Substitutions in a minibinder against a Syntrophothermus TPR protein

The target was a tetratricopeptide TPR_2 repeat protein from Syntrophothermus, or possibly one domain of it.

Target sequence: MAGKKKLGMGLDLLLSSVQSSVNQPGGIVDWNRIQSVFDQARREDEAGNVFEAYYLYRLASDLVREKGPAITPEAKSLASQSLNNAAVILYEHGYTAQARRLLEKAVQVCPDNLTARDNLNSLLQGG

Starting 65-residue minibinder: GPVYLVIKANKDGKPDGNYTVFPQPVEELSKEEVKIYIDLAKAPKRKDLEENLRHLEEHLKKLEQ

Computed backbone of the complex, before any changes:
Amino acid sequence: MAGKKKLGMGLDLLLSSVQSSVNQPGGIVDWNRIQSVFDQARREDEAGNVFEAYYLYRLASDLVREKGPAITPEAKSLASQSLNNAAVILYEHGYTAQARRLLEKAVQVCPDNLTARDNLNSLLQGG
Amino acid sequence: GPVYLVIKANKDGKPDGNYTVFPQPVEELSKEEVKIYIDLAKAPKRKDLEENLRHLEEHLKKLEQ
């Protein structure tokens, strides 16, 4: 798994593969492809490409089906991390109310996400 | 037809592994999302996202009618 995340696949190829998998009959989401979207969001975030990073974090979260019976704890954690990181981008750009809503969703999806809980608490204290 | 945004990771005009197109049409974005994406498009490199910005601003106008 870790080695595949460093293979350097193009973003266009990753997004095409993820969308195709999401639309397959049965509704099963390819976990490796969702992980790749999240990893790319992290790379764009680290590069300062906030437009791309925000979109990719939201895409990764959306691809995890919260209401599906097959959603695993790992998928919930990934969705929560994605929402948390998207919220940080929003907060840094002055969208405090929207950041709060995403952090609330991140905690709802994965209550054990201590980072999201700490960020939400900090935002509520400072806001 | 539907209008899509373009995500570019490289501003040299060269395609690379991070180049892609939004998988969903702009018309499916909510008013709140459109405003966010407009602001994020202006923050880093406006010329690279100029076409996306045009599409987002056009949709926002329709939503505010």
């Amino acid at each position: 798994m870790a080695g595949k995340k460093k293979l350097g696949m193009g973003l266009d190829l990753l997004l095409s593969s993820v969308q195709s998998s999401v639309n397959q009959p049965g509704g099963i989401v390819d976990w490796n492809r969702i992980q790749s979207v999240f990893d790319q969001a992290r790379r764009e975030d680290e590069a300062g490409n906030v437009f791309e990073a925000y979109y990719l974090y939201r895409l990764a979260s959306d691809l995890v089906r919260e209401k599906g019976p097959a959603i695993t704890p790992e998928a919930k954690s990934l969705a929560s991390q994605s929402l948390n990181n998207a919220a940080v981008i929003l907060y840094e750009h002055g969208y405090t109310a929207q950041a709060r809503r995403l952090l609330e969703k991140a905690v709802q999806v994965c209550p054990d996400n201590l980072t999201a809980r700490d960020n939400l608490n900090s935002l509520l204290q400072g806001g | 037809g539907p209008v899509y945004l373009v995500i570019k990771a490289n501003k040299d005009g060269k395609p690379d592994g991070n180049y892609t197109v939004f998988p969903q049409p702009v018309e499916e974005l909510s008013k709140e999302e459109v405003k966010i994406y407009i602001d994020l498009a202006k923050a880093p490199k406006r010329k690279d996202l100029e076409e996306n910005l045009r599409h987002l601003e056009e949709h926002l106008k329709k939503l505010e009618q």

The site was mostly helical. The binder's first helix lay across an aromatic patch formed by target Phe51, Tyr54, Tyr55 and Tyr95, with Glu52 at one edge and Arg101 at another. All structures were computed, and every effect came from comparing predicted interfaces, with nothing measured. Each variant was built on the baseline, the best design up to that point.

The first variant changed binder leucine 40 to serine and alanine 41 to serine. Leu40 had nestled among target Val50, Phe51, Tyr54, Ile89 and His93, while Ala41 touched Phe51. With both serines in place, predicted binding fell. No reliable complex emerged, plausibly because small polar side chains covered this greasy surface poorly.

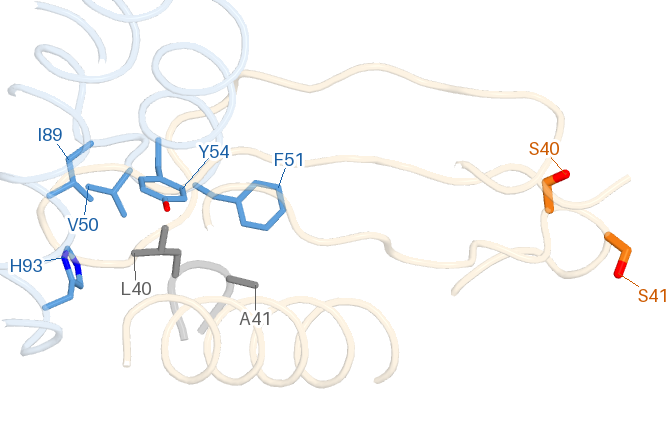
Leucine 40 and alanine 41 to serine, overlaid on the baseline pose by target Phe51 and Tyr54, with old side chains gray, new ones orange and target residues blue. These views use one predicted model apiece and draw its polar contacts as dashes; only those that persist from model to model count as bonds in the text.

Next came binder glutamate 32 to tyrosine and lysine 35 to arginine. Glu32 had touched target Gln98 and formed a salt bridge with Arg101, and the Lys35 contact was a backbone hydrogen bond to target Tyr95. The pair was predicted to be a large setback. The binder's placement became uncertain. Tyrosine could not replace the salt bridge, though Arg35 may also have contributed.

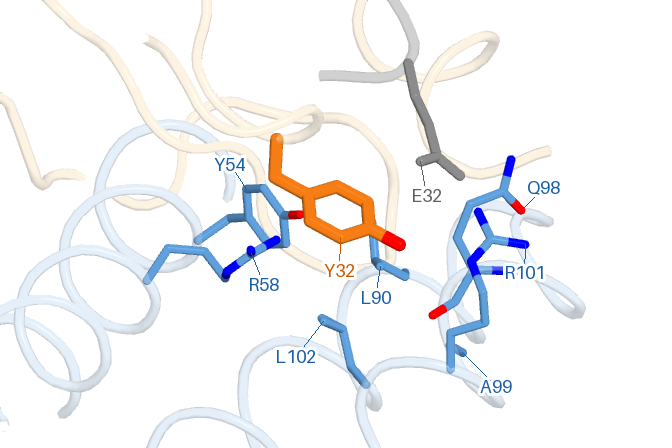
Glutamate 32 to tyrosine, overlaid on the baseline pose near target Gln98 and Arg101.

Binder serine 30 to threonine altered a loop residue with no lasting target contact. This variant was predicted to bind much more tightly and became the baseline. Thr30 made no steady contact either, but the binder moved: its Ala9 met target Gln40 and Glu44, and Asn10 gained a backbone hydrogen bond to Arg43. Binder Phe22 left target Phe51, and Pro23 left Tyr55. The effect was presumably indirect, perhaps through the shape of the loop.

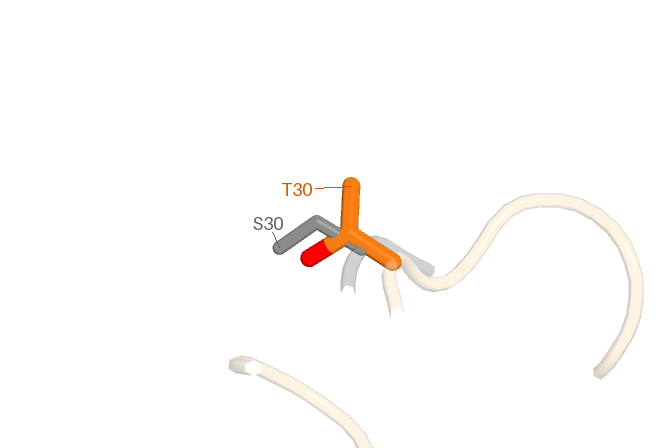
Serine 30 to threonine, with no target residue near enough to draw.

Binder isoleucine 36 to valine was paired with alanine 43 to serine. Ile36 had rested against target Tyr54, Leu90 and Tyr95, whereas Ala43 only grazed Val50 and His93. In the model, the pair appeared to impair binding. Both new residues kept the same neighbors, but the binder shifted and lost the recently gained Ala9 and Asn10 contacts. The shorter valine may have seated the helix differently.

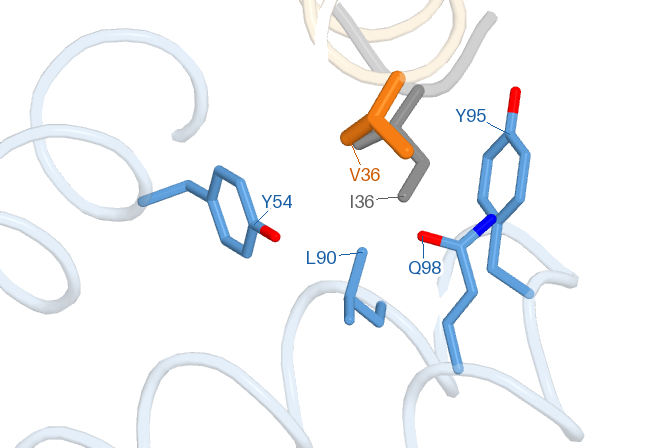
Isoleucine 36 to valine beside target Tyr54, Leu90 and Tyr95.

Binder asparagine 10 to histidine replaced a strand residue with backbone hydrogen bonds to target Arg43 and Glu44. With histidine in place, predicted binding fell sharply. His10 lay against Glu44 and hydrogen-bonded to it, but the Arg43 bond disappeared, as did the contacts of binder Ala9 and Lys11. A ring here probably pushed the strand out of position.

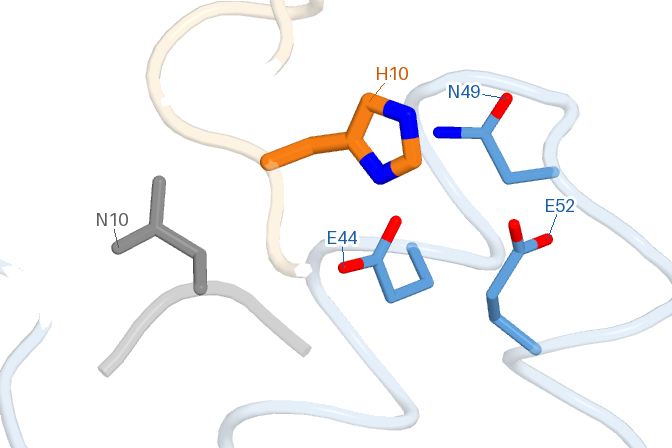
Asparagine 10 to histidine near target Glu44, Asn49 and Glu52, with the old binder overlaid on the new pose.

Another variant combined binder lysine 8 to isoleucine with isoleucine 36 to alanine. Lys8 had only brushed target Glu44 and Glu52, and Ile36 sat against Tyr54, Leu90 and Tyr95. The prediction was a major setback, with no dependable binding arrangement. Either removing a positive charge near the glutamates or leaving a hydrophobic gap could have been responsible.

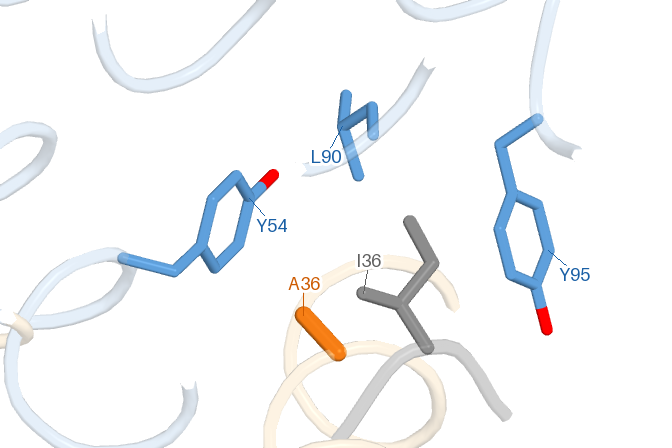
Isoleucine 36 to alanine, overlaid on the baseline pose by target Tyr54, Leu90 and Tyr95.

Binder phenylalanine 22 to tyrosine came with glutamate 28 to aspartate. Phe22 by now lay among target Val37, Gln40, Tyr55, Leu56 and Leu59, while Glu28 had no steady partner. The complex was predicted to be tighter, and both substitutions entered the baseline. Tyr22 kept the ring's contacts and added a hydrogen bond to Gln40, while Asp28 stayed clear. The hydroxyl seemed the likelier cause, although it was not tested alone.

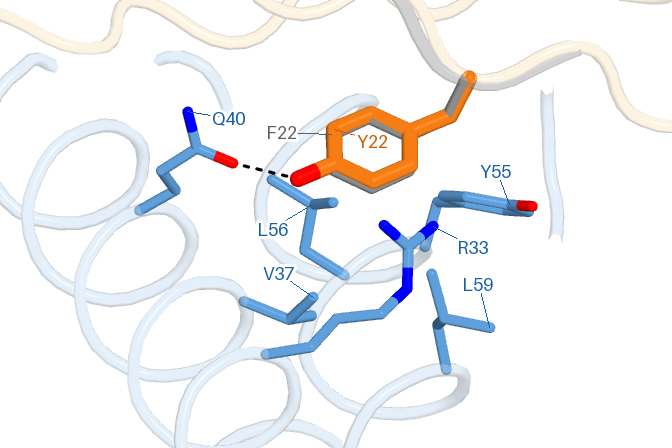
Phenylalanine 22 to tyrosine among target Val37, Gln40, Tyr55, Leu56 and Leu59, with the old binder overlaid on the new pose.

Binder aspartate 28 to histidine and leucine 40 to arginine followed. Asp28 had no regular contact, and Leu40 filled the hollow around target Phe51 and Tyr54. As modeled, the pair appeared to impair binding severely. The binder could not be placed with confidence, probably because burying a long, charged arginine among hydrophobic residues was costly.

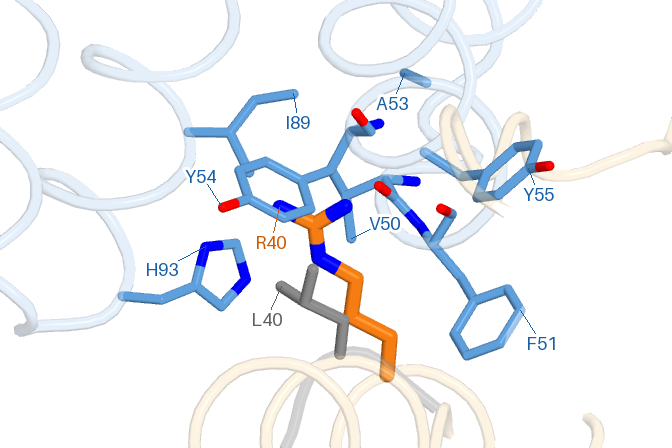
Leucine 40 to arginine, overlaid on the baseline pose by target Val50, Phe51, Tyr54, Ile89 and His93.

The next pair was binder aspartate 39 to threonine and lysine 45 to proline. Asp39 had touched and hydrogen-bonded to target Tyr95, and Lys45, in a loop, had no steady contact. With these in place, predicted binding rose greatly, and both were carried forward. Thr39 kept the same interactions and Pro45 added none, so the contacts did not explain the gain. Shedding a charge beside the ring or stiffening the loop may have helped.

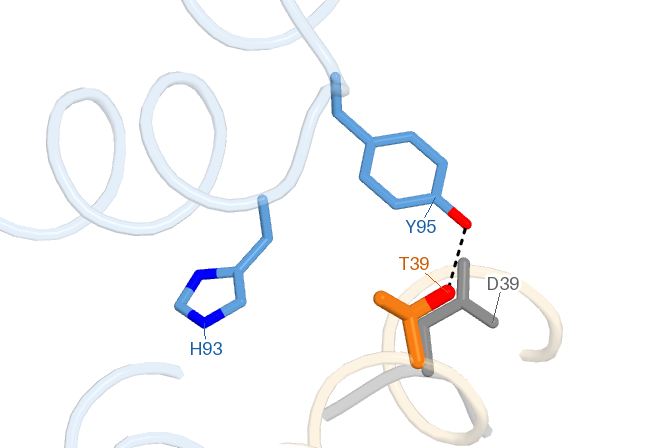
Aspartate 39 to threonine beside target His93 and Tyr95.

Binder lysine 8 to histidine was tried with tyrosine 37 to isoleucine. Lys8 had skirted target Glu44 and Glu52, and Tyr37 had pressed against Phe51, Tyr54 and Tyr55. By prediction, this was likely a large setback. No convincing complex formed in the model. Isoleucine lacked a broad aromatic face and histidine is mostly uncharged, so either could have mattered.

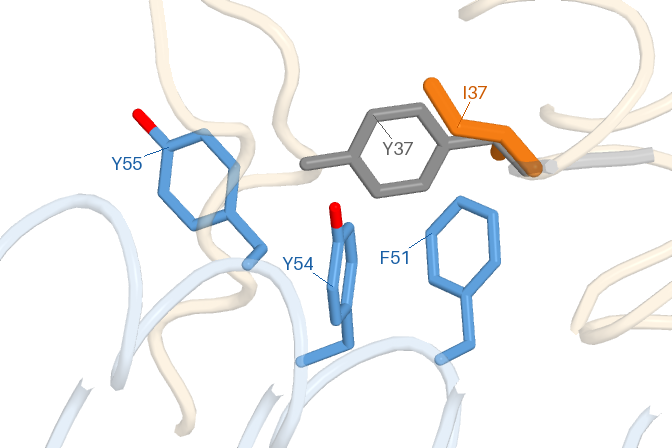
Tyrosine 37 to isoleucine, overlaid on the baseline pose by target Phe51, Tyr54 and Tyr55.

Binder leucine 5 to alanine accompanied lysine 35 to glutamine. Leu5 had lightly touched target Phe51, and Lys35 had its backbone hydrogen bond to Tyr95. The variant was predicted to bind far less tightly than the baseline. Gln35 kept that bond, but Ala5 lost touch, and the binder moved, giving up contacts at Ala9 and Asn10. Leu5 may have helped support the strand.

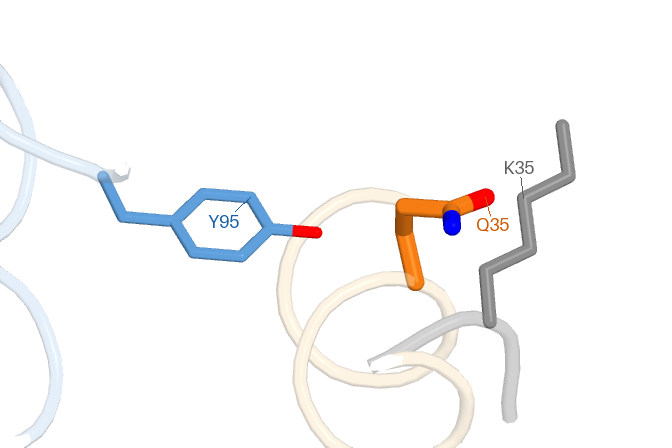
Lysine 35 to glutamine beside target Tyr95, with the old binder overlaid on the new pose.

Binder glycine 13 to tryptophan and isoleucine 36 to tryptophan were then combined. Gly13 had just reached target Arg43, and Ile36 lay against Tyr54, Leu90 and Tyr95. The modeled pair appeared to weaken binding greatly. Trp13 met target Val37, Leu56 and Leu59, while Trp36 added a Tyr54 hydrogen bond and a Gln98 contact. However, binder Asn10 and Lys11 lost their backbone hydrogen bonds, suggesting that the extra bulk displaced the strand.

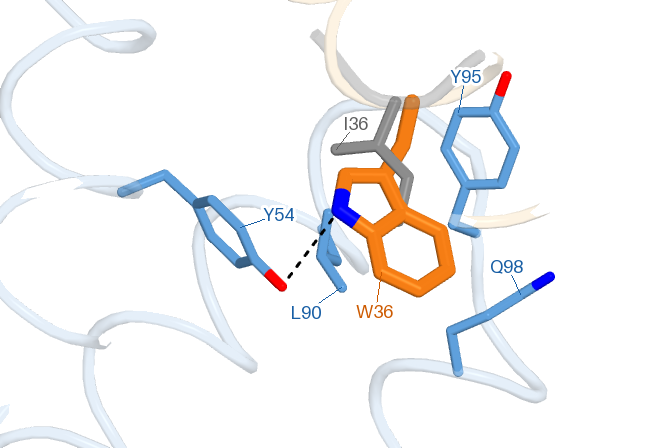
Isoleucine 36 to tryptophan among target Tyr54, Leu90, Tyr95 and Gln98.

Binder isoleucine 7 to serine was joined by leucine 56 to aspartate. Ile7 had contacted target Glu52 and Tyr55, and the binder's Leu56 had leaned on Phe51. With both in place, predicted binding dropped steeply. The binder adopted a different orientation, with Ser7 against Phe51 and Asp56 disengaged. Polar residues probably made poor cover for the target's rings.

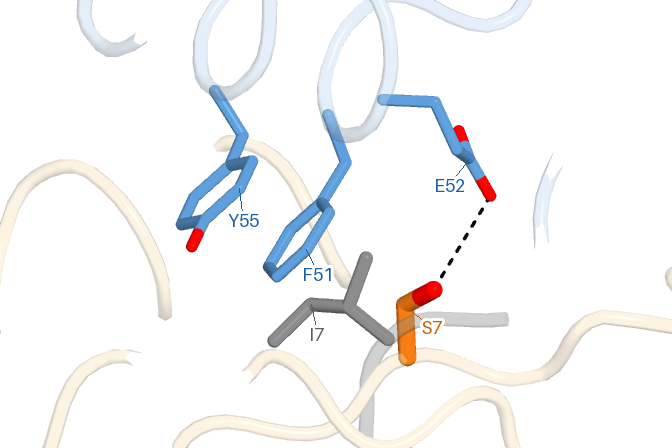
Isoleucine 7 to serine near target Phe51, Glu52 and Tyr55.

Binder aspartate 12 to glutamate went with leucine 40 to phenylalanine. Asp12 had grazed target Arg43, and Leu40 occupied its hollow by Phe51 and Tyr54. The pair was predicted to be a serious setback. Phe40 kept the leucine's neighbors and also reached target Leu90, but Glu12 lost contact and binder Tyr22 no longer lay against Gln40. The ring may have been too large to fit without moving the binder.

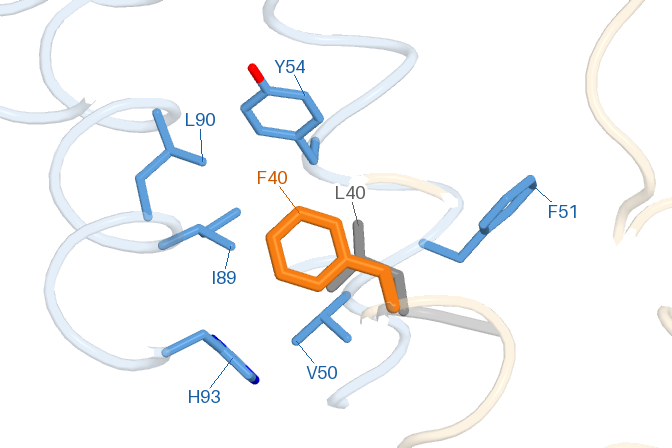
Leucine 40 to phenylalanine among target Phe51, Tyr54, Ile89 and Leu90, with the old binder overlaid on the new pose.

Binder asparagine 10 to tyrosine and aspartate 12 to tyrosine came next. Asn10 had backbone hydrogen bonds to target Arg43 and Glu44, and Asp12 sat at the fringe of Arg43. The predicted complex was less tight than the baseline. Tyr10 made backbone bonds to Gln40 and Arg43 and lay against Glu44, while Tyr12 found no partner. The binder gained contacts with target Phe51 and Leu59 but lost those of its Ala9, Lys11 and Thr20. As with histidine, a ring at position 10 seemed to disturb the strand.

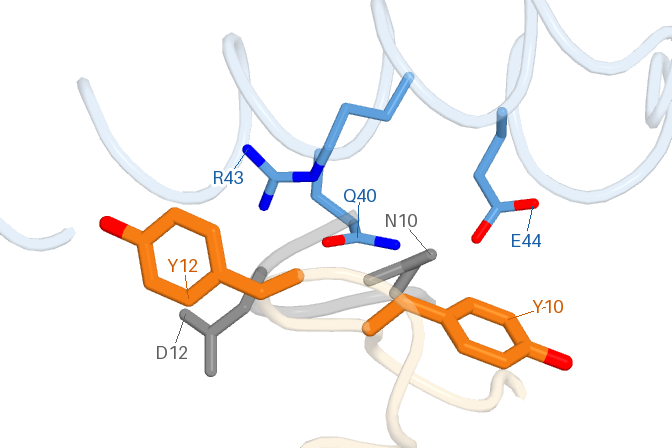
Asparagine 10 and aspartate 12 to tyrosine near target Gln40, Arg43 and Glu44.

Binder glutamate 32 to serine removed a side chain that hydrogen-bonded to target Gln98 and paired with Arg101. In the model, it appeared to impair binding heavily, leaving no trustworthy placement. Made alone, this substitution suggested that the acidic group was an anchor, consistent with the earlier tyrosine variant.

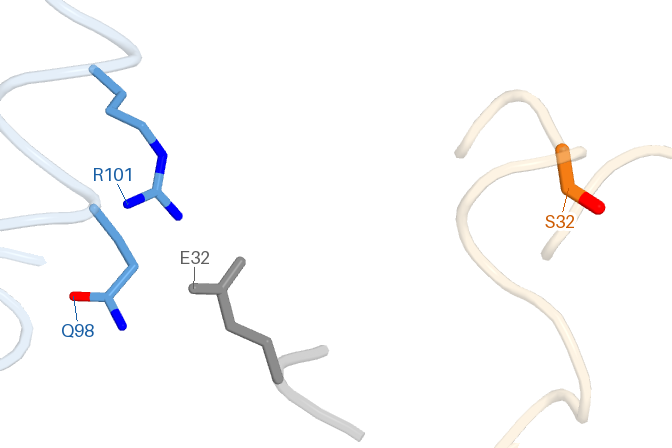
Glutamate 32 to serine, overlaid on the baseline pose by target Gln98 and Arg101.

Binder lysine 8 to glutamate reversed a charge in marginal contact with target Glu44 and Glu52. With glutamate in place, predicted binding fell sharply, and the binder's position was unresolved. Charge can act without close packing, and a lost attraction to those glutamates would also fit the isoleucine and histidine variants.

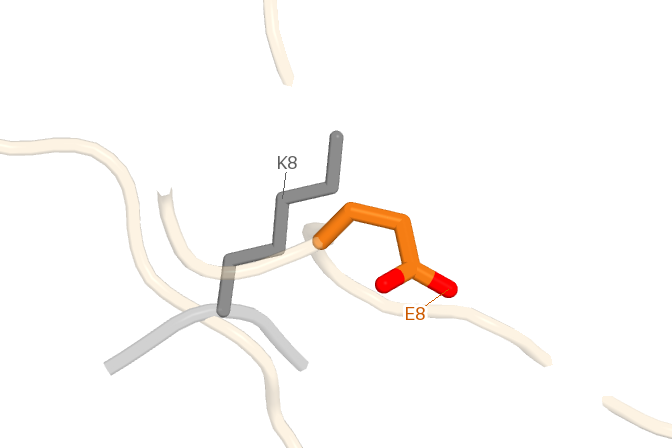
Lysine 8 to glutamate, overlaid on the baseline pose, with no target residue near enough to draw.

The best design carried serine 30 to threonine, phenylalanine 22 to tyrosine, glutamate 28 to aspartate, aspartate 39 to threonine and lysine 45 to proline. Its interface was confidently modeled, and it was predicted to bind far better than the starting design.

Final sequence: GPVYLVIKANKDGKPDGNYTVYPQPVEDLTKEEVKIYITLAKAPPRKDLEENLRHLEEHLKKLEQ

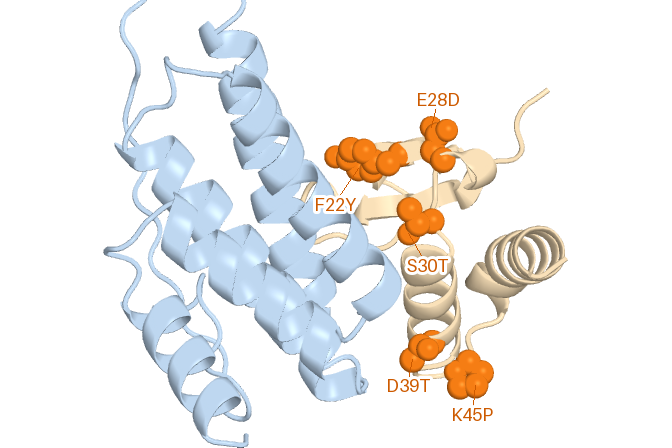
The final complex, with the target pale blue, the binder pale orange and substituted side chains as orange spheres.

The predictions favored a closely fitted hydrophobic center, with binder Ile36, Tyr37 and Leu40 over target Phe51, Tyr54 and their neighbors, flanked by binder Ile7 and Leu56. Variants with smaller, larger or charged residues at these positions fared worse, though each carried a second substitution. Around that center, the models preferred an acid at binder position 32 for target Arg101 and a positive charge at position 8 near Glu44 and Glu52. They also favored threonine at loop position 30 and, as parts of pairs, Tyr22 toward target Gln40 and Thr39 beside Tyr95. The thing to avoid was bulk, notably a ring at binder position 10, that bought local contacts while disturbing the backbone hydrogen bonds to target Arg43 and Glu44.